Interviewer: A tyrosine sits among helical leucines and a phenylalanine on our target, a PaaI family thioesterase from Brevibacterium.

The target's sequence: MIRKYRPVHGGAHVVIAESLASLHSYFISGRPVVGVDLNATHVRAAKDGHVHATATLNHHGRTMINHEVRMTDDEGRLLSIVRITNMVLGAKR

The starting nanobody: QVQLVESGGGLVQAGGSLRLSCAASGNIHDLFVMGWYRQTPGSQRELVATILLSLDDPAGNTNYVDSVKGRFTISGDNAKNTVYLQMSSLKPEDTAVYYCNLASVDLDSGALDAYWGQGTQVTVSS

Folding the sequences together gives this model.
Amino acid sequence: MIRKYRPVHGGAHVVIAESLASLHSYFISGRPVVGVDLNATHVRAAKDGHVHATATLNHHGRTMINHEVRMTDDEGRLLSIVRITNMVLGAKR
Amino acid sequence: QVQLVESGGGLVQAGGSLRLSCAASGNIHDLFVMGWYRQTPGSQRELVATILLSLDDPAGNTNYVDSVKGRFTISGDNAKNTVYLQMSSLKPEDTAVYYCNLASVDLDSGALDAYWGQGTQVTVSS
Repeated sequence: MIRKYRPVHGGAHVVIAESLASLHSYFISGRPVVGVDLNATHVRAAKDGHVHATATLNHHGRTMINHEVRMTDDEGRLLSIVRITNMVLGAKR
Repeated sequence: QVQLVESGGGLVQAGGSLRLSCAASGNIHDLFVMGWYRQTPGSQRELVATILLSLDDPAGNTNYVDSVKGRFTISGDNAKNTVYLQMSSLKPEDTAVYYCNLASVDLDSGALDAYWGQGTQVTVSS
């Protein structure tokens, strides 16, 4: 899944990544989710211009969903890698 | 705030078709999901179908519960912030109140908000 975003405030990459992962988790589960784990690695400072966020689904279980989000600049250079785990609320056993 | 208005429910004979519509209005952020859920008395509201309307890539933007695959089609009109559920080959077990849902994310705050319509009754007679 590939997402393109217009310029965003600096330092907002983690918020964007978690938001995209959470929305996609809502889309595939049809249920509200909460974030239960997040790991971020920032490898390059953000500049003006567009940020390109690409979310990849790593795992879709009954209660846990894991994504990796890669944040790149307009030249395709990696800015951040964020891994997010969501828990599906109200899942029946 | 977002408001959702469903329409298109009603009474139909088994094997028939209905088309539900849901129009969203208000302050809808750049990223959002719309969907249809249904509920019978005494049960939890269950997912029917979802669609990612705000994506640049339309392929793979729909999701269905197994019991409606091949019979129901969710689609959207991004210009009108409207989703449709085309229901075909209807069965009595599809009888339920159908609810429209929208979930969106404010990228500035990271808040995910969800909104529900009032529901529209679908009744499938034998």

How do they meet?

Designer: All structures here, and all verdicts on binding, are computed rather than measured. The nanobody covers target Leu23, Tyr26 and Phe27 with its CDR loops and some framework. Numbering is sequential along each chain. Edited residues are always the binder's, and those they touch are the target's.

Interviewer: With that as the reference, what does tryptophan in place of Ile51 do?

Designer: Ile51, in CDR2, only grazes Phe27. Predicted affinity is essentially unchanged, so the reference stays. Tryptophan also just grazes Phe27, its bulk apparently unused.

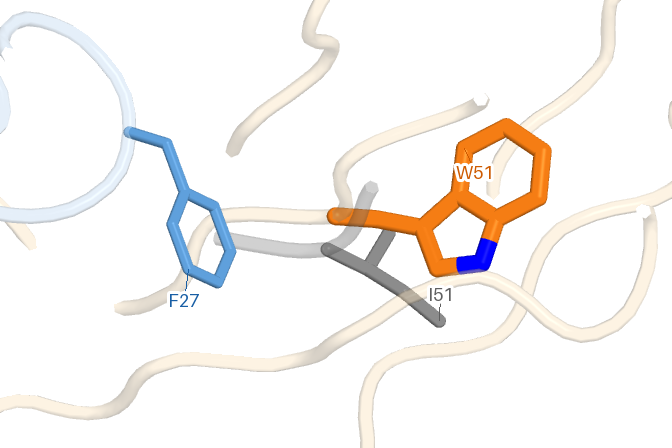
Tryptophan (orange) in place of Ile51 (gray), with target Phe27 (blue). Dashes in these pictures mark polar contacts in a single prediction; the text follows the consensus of the predictions, so the two can differ.

Interviewer: And tyrosine in place of Asn101, glutamate in place of Asp108 and valine in place of Leu112, all in CDR3?

Designer: Asn101 lies against Tyr26 and hydrogen-bonds to it, Asp108 has no lasting partner, and Leu112 rests on Ser22 and Leu23. Predicted affinity falls sharply. No reliable pose emerges, leaving the cause open.

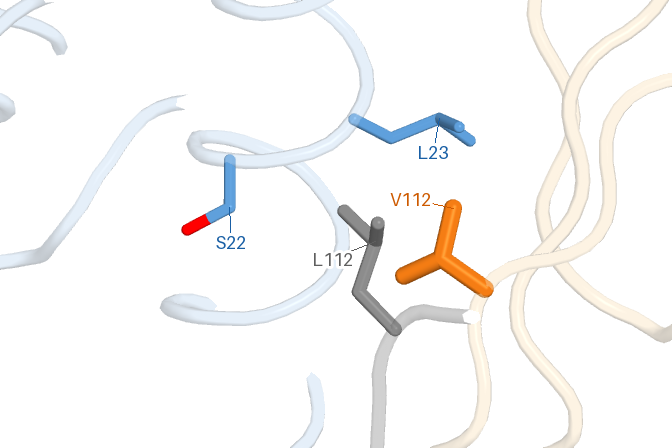
Valine in place of Leu112, with target Ser22 and Leu23.

Interviewer: Glycine in place of Ala111?

Designer: This CDR3 alanine makes no persistent contact. Predicted binding holds about level, and the edit is dropped. Glycine finds no partner either.

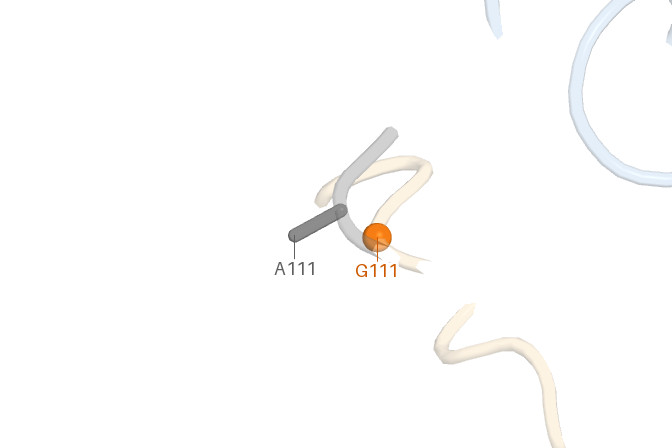
Glycine in place of Ala111, with no target residue close enough to draw.

Interviewer: What about valine in place of Asp56, leucine in place of Gly110 and glycine in place of Leu112?

Designer: Asp56 in CDR2 brushes Lys4, Gly110 in CDR3 skims Val15 and Ser19, and Leu112 covers Ser22 and Leu23. The mutant is a far poorer predicted binder and cannot be placed reliably. Crowding at 110 or lost packing at 112 could contribute.

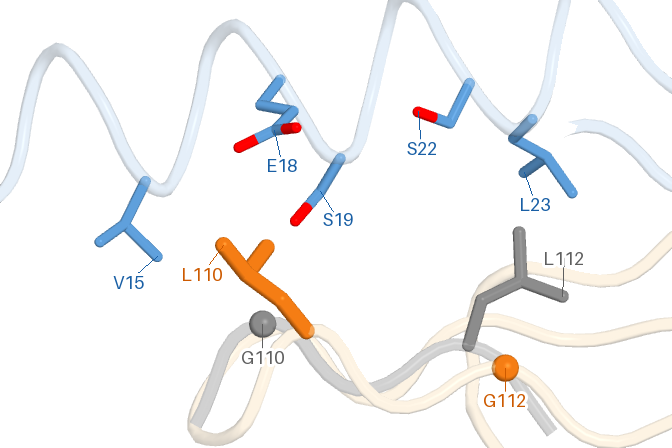
Leucine in place of Gly110 and glycine in place of Leu112, with target Val15, Ser19, Ser22 and Leu23.

Interviewer: Alanine in place of Leu52?

Designer: This CDR2 leucine lies against Met1 and Phe27. The edit is predicted to impair binding. Alanine keeps Phe27 but loses Met1, suggesting that leucine's hydrophobic reach matters.

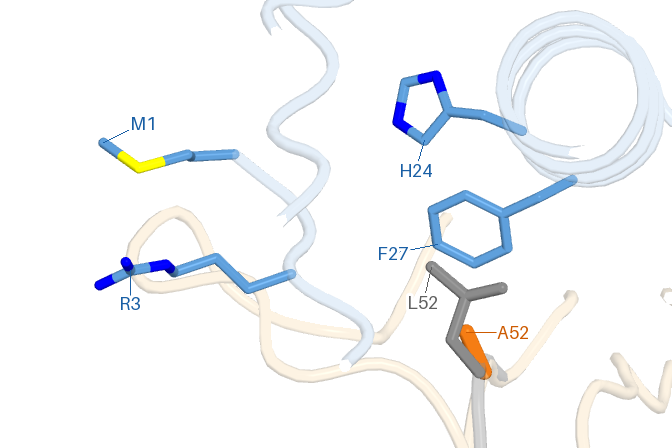
Alanine in place of Leu52, with target Met1 and Phe27.

Interviewer: How about aspartate in place of Asn101 and serine in place of Leu112?

Designer: Asn101 bonds to Tyr26, while Leu112 meets Ser22 and Leu23. The mutant is predicted to bind more weakly. Aspartate preserves the Tyr26 contacts, and binder Val33 now reaches that ring, but serine disengages. Lost packing or the new charge may be responsible.

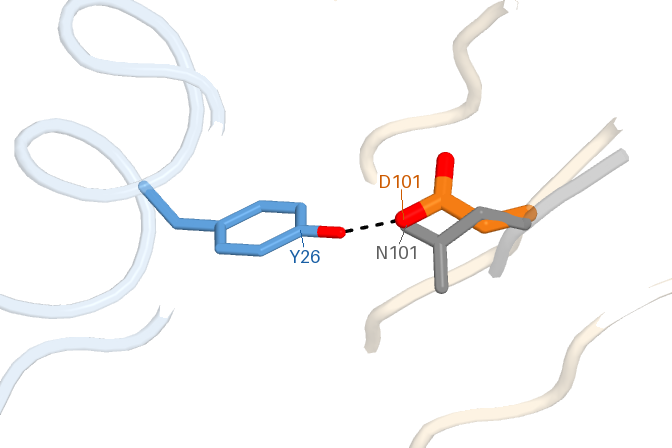
Aspartate in place of Asn101, with target Tyr26.

Interviewer: And glutamine in place of both Asn101 and Leu112?

Designer: The same contacts with Tyr26, Ser22 and Leu23 are involved. Predicted affinity falls steeply, with no dependable pose. Glutamine may be too long at 101, too polar at 112, or both.

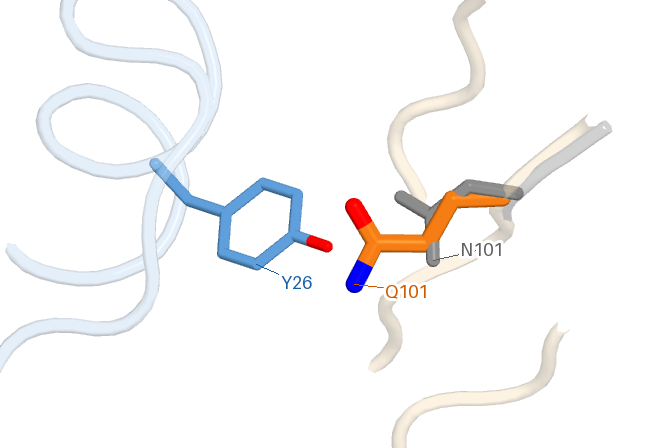
Glutamine in place of Asn101, laid onto the reference pose beside target Tyr26.

Interviewer: What of proline in place of Val105, arginine in place of Asp108 and asparagine in place of Ala114?

Designer: In CDR3, Val105 touches Ser19 and Leu23, Asp108 is unengaged, and Ala114 grazes Tyr26. Predicted affinity rises, making this the reference. Proline keeps Leu23, arginine brushes Val15, and asparagine hydrogen-bonds to Tyr26. Binder Asp30 gains a salt bridge to target Arg3, while binder Leu31 and Val33 reach Arg3 and Tyr26 respectively. A stiffer loop or the new polar bonds may help, though no edit is isolated.

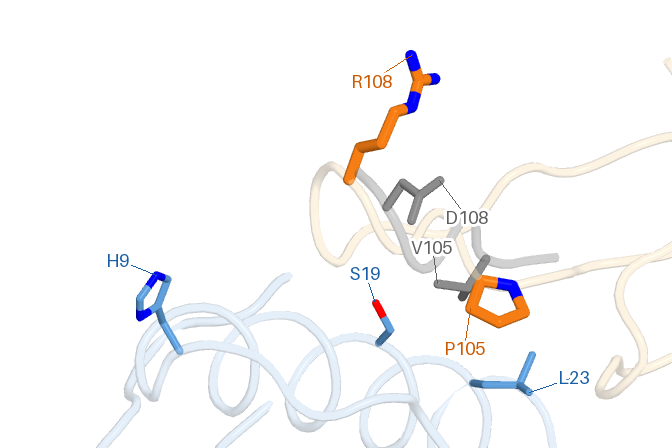
Proline in place of Val105 and arginine in place of Asp108, with target His9, Ser19 and Leu23.

Interviewer: Asparagine in place of Phe32?

Designer: Phe32, in CDR1, hardly reaches Leu23. Predicted binding is much the same, so phenylalanine stays. Asparagine is equally peripheral, and a new backbone hydrogen bond between binder Gly110 and target Ser19 brings no evident gain.

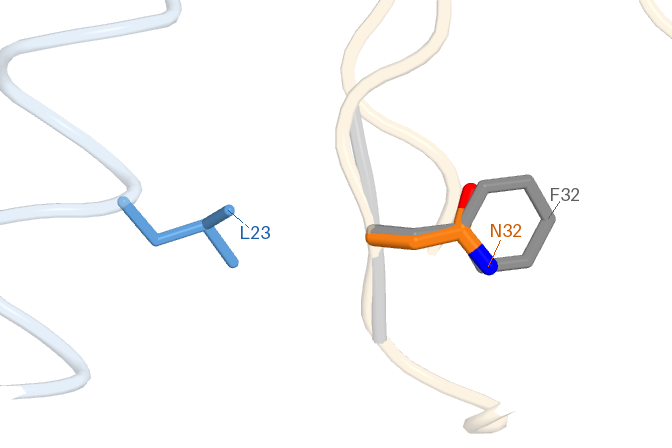
Asparagine in place of Phe32, with target Leu23.

Interviewer: Isoleucine in place of Leu52, glycine in place of Asn101 and asparagine in place of Leu112?

Designer: In this reference Leu52 touches Met1, Leu23 and Phe27, Asn101 bonds to Tyr26, and Leu112 spans Ser22, Leu23 and Tyr26. The combination is predicted to impair binding severely. No trustworthy pose results, perhaps because several supports change together.

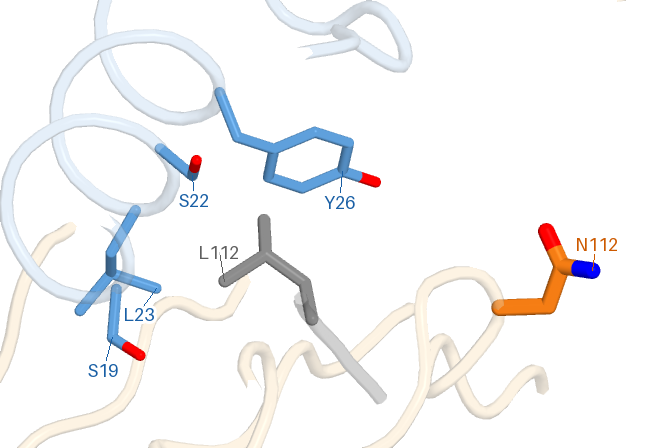
Asparagine in place of Leu112, laid onto the reference pose beside target Ser22, Leu23 and Tyr26.

Interviewer: What does alanine in place of Thr50 do?

Designer: Thr50, in CDR2, sits against Phe27 and hydrogen-bonds to its backbone. The mutant is predicted to bind more tightly and becomes the reference. Alanine keeps the packing without the bond, so contacts alone don't explain the gain. Possibly a small nonpolar group fits the ring better.

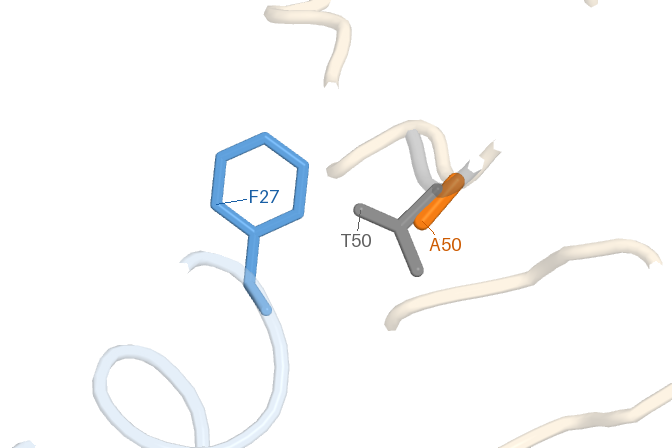
Alanine in place of Thr50, with target Phe27.

Interviewer: Isoleucine in place of Asn101?

Designer: Asn101 still lies against Tyr26 and bonds to it. Predicted affinity falls a long way. Isoleucine touches the ring but its side chain cannot hydrogen-bond, suggesting that this tyrosine needs a polar partner.

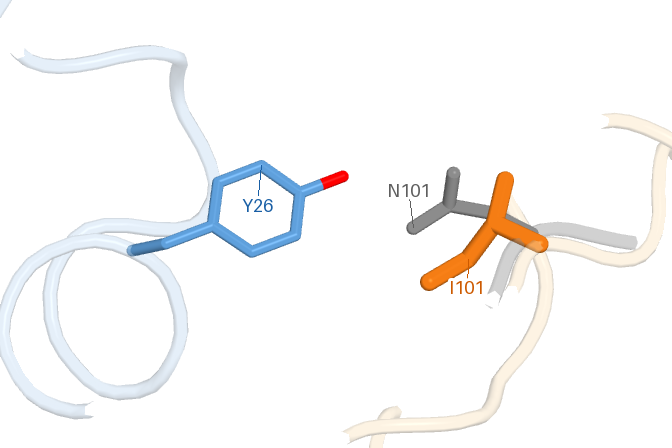
Isoleucine in place of Asn101, with target Tyr26.

Interviewer: And threonine in place of Val33, with leucine in place of Ala50?

Designer: Val33 in CDR1 contacts Leu23 and Phe27, and Ala50 contacts Phe27. This is a poorer predicted binder. Those contacts persist, leucine adds Tyr26, and binder Asn114 bonds to it. However, binder Leu31, Asn101 and Pro105 lose their packing against Met1, Tyr26 and Leu23 respectively. Leucine may wedge the surfaces apart, or threonine's hydroxyl may suit the greasy patch poorly.

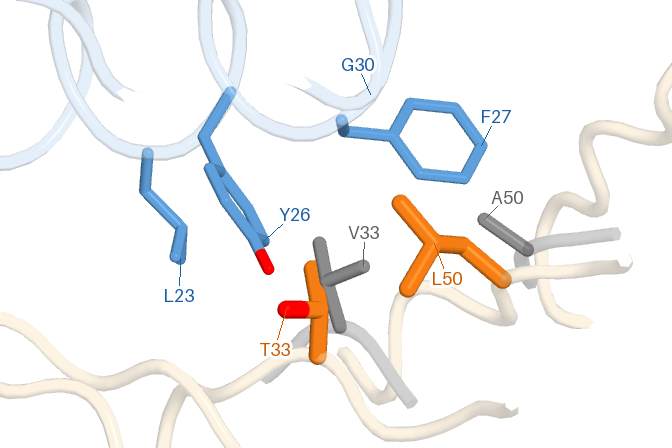
Threonine in place of Val33 and leucine in place of Ala50, with target Leu23, Tyr26 and Phe27.

Interviewer: Serine in place of Asp30 and aspartate in place of Ala103?

Designer: Asp30 in CDR1 pairs with Arg3, and Ala103 in CDR3 rests on Tyr26. The mutant is predicted to bind far more weakly, and its placement is uncertain. Losing the salt bridge or burying a charge against the ring could each be costly.

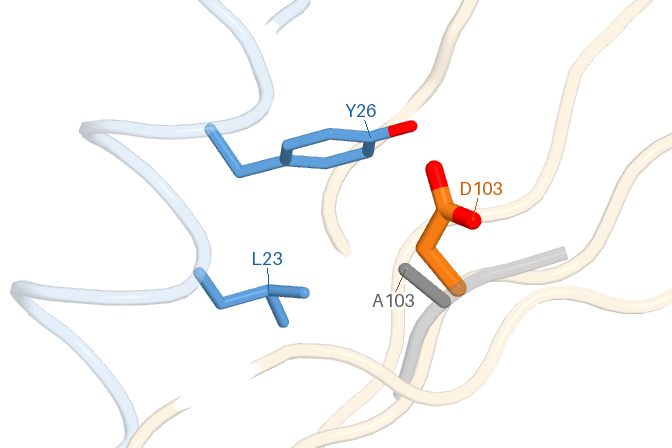
Aspartate in place of Ala103, with target Leu23 and Tyr26.

Interviewer: How about glutamine in place of both Asp30 and Leu112, plus threonine in place of Gly110?

Designer: Asp30 pairs with Arg3, Gly110 shares a backbone bond with Ser19, and Leu112 covers Ser22, Leu23 and Tyr26. Predicted affinity falls. Gln112 keeps the packing and bonds to Ser22's backbone, but Gln30 disengages and Thr110 merely brushes Glu18 and Ser22. Other contacts shift too, with binder Leu107 trading Tyr5 for Val15. The lost salt bridge and backbone bond plausibly outweigh the gains.

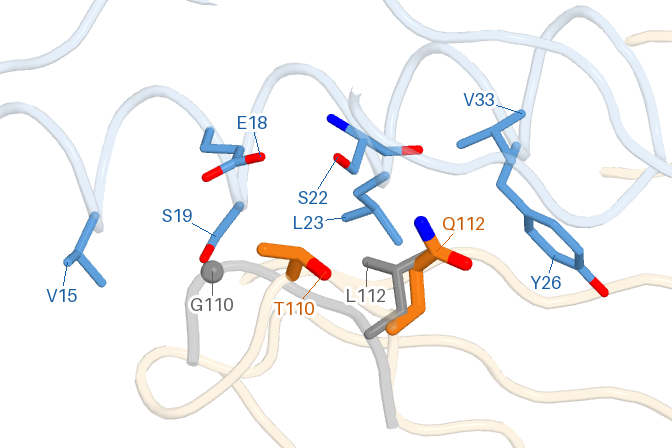
Glutamine in place of Leu112 and threonine in place of Gly110, with target Glu18, Ser19, Ser22, Leu23 and Tyr26.

Interviewer: Serine in place of His29 and glycine in place of Ala111?

Designer: His29 in CDR1 skims Arg3, and Ala111 now skims Ser19. The pair is predicted to improve binding and joins the reference. Serine has no stable partner and glycine only grazes Ser19 and Ser22, so contacts explain little. The glycine edit alone was neutral earlier, but in a different background, so credit remains uncertain.

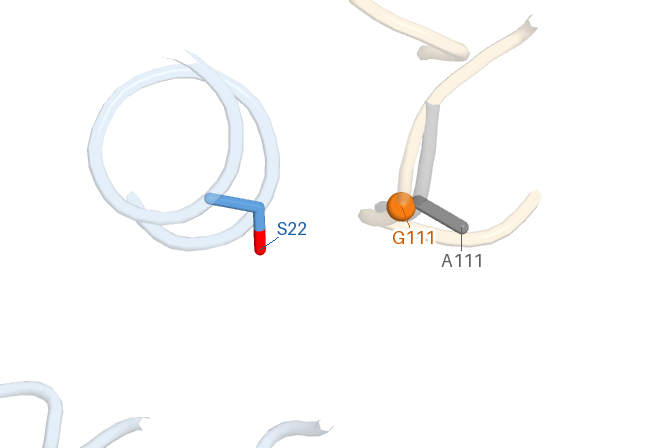
Glycine in place of Ala111, with target Ser22.

Interviewer: What about isoleucine in place of Leu31, proline in place of Ile51 and phenylalanine in place of Leu112?

Designer: Leu31 in CDR1 touches Met1, Arg3 and Leu23, Ile51 grazes Phe27, and Leu112 spans Ser22, Leu23 and Tyr26. This is a much poorer predicted binder, lacking a credible pose. Proline might distort its strand, or either leucine replacement might fit badly.

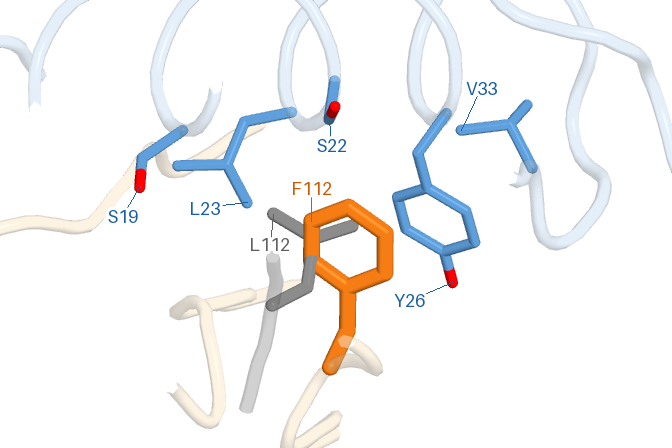
Phenylalanine in place of Leu112, with target Ser22, Leu23 and Tyr26.

Interviewer: Glycine in place of Pro105 and aspartate in place of Gly110?

Designer: Pro105 leans on Leu23, and Gly110 bonds to Ser19's backbone. The mutant is predicted to bind more weakly. Gly105 only brushes Ser19, and Asp110 holds nothing steadily. Losing both contacts, perhaps with a looser loop, probably accounts for it.

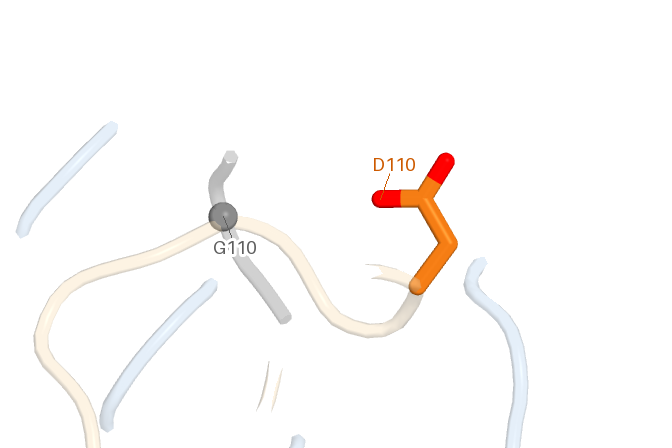
Aspartate in place of Gly110, with the old binder laid onto the new pose and no target residue close enough to draw.

Interviewer: Which design is best overall?

Designer: The current reference, carrying Ser29, Ala50, Pro105, Arg108, Gly111 and Asn114. It is predicted to bind far more tightly than the start, with a confidently modelled interface.

Its sequence: QVQLVESGGGLVQAGGSLRLSCAASGNISDLFVMGWYRQTPGSQRELVAAILLSLDDPAGNTNYVDSVKGRFTISGDNAKNTVYLQMSSLKPEDTAVYYCNLASPDLRSGGLDNYWGQGTQVTVSS

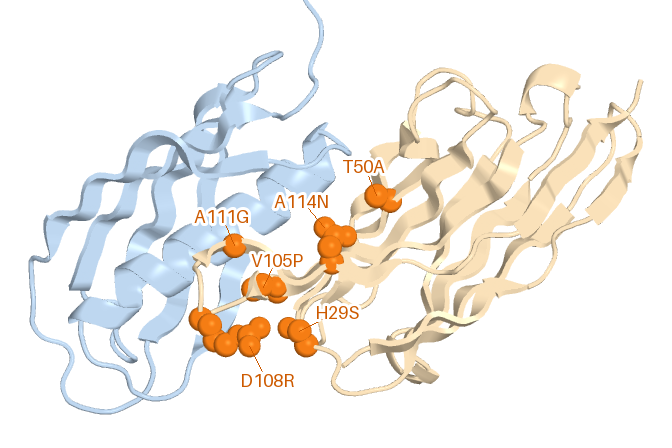
The whole final complex, with the target pale blue, the binder pale orange and side chains that differ from the start as orange spheres.

Interviewer: So what does this target want from a binder?

Designer: The predictions favor nonpolar cover for target Leu23 and Phe27, supplied by binder Leu31, Val33, Leu52, Pro105 and Leu112, with a small alanine at 50. Against target Tyr26, they favor a compact hydrogen-bonding partner, binder Asn101, alongside the small Ala103. At the edges, they favor keeping binder Asp30 paired with target Arg3, and binder Gly110 against the backbone of target Ser19.

Single edits argue against shortening Leu52 to alanine or making 101 hydrophobic. Combined edits caution, less directly, against bulk at 50 or 110, charge at 103 and removing the acid at 30. Every mutant that replaces Leu112 is a poorer predicted binder, though each carries other edits too.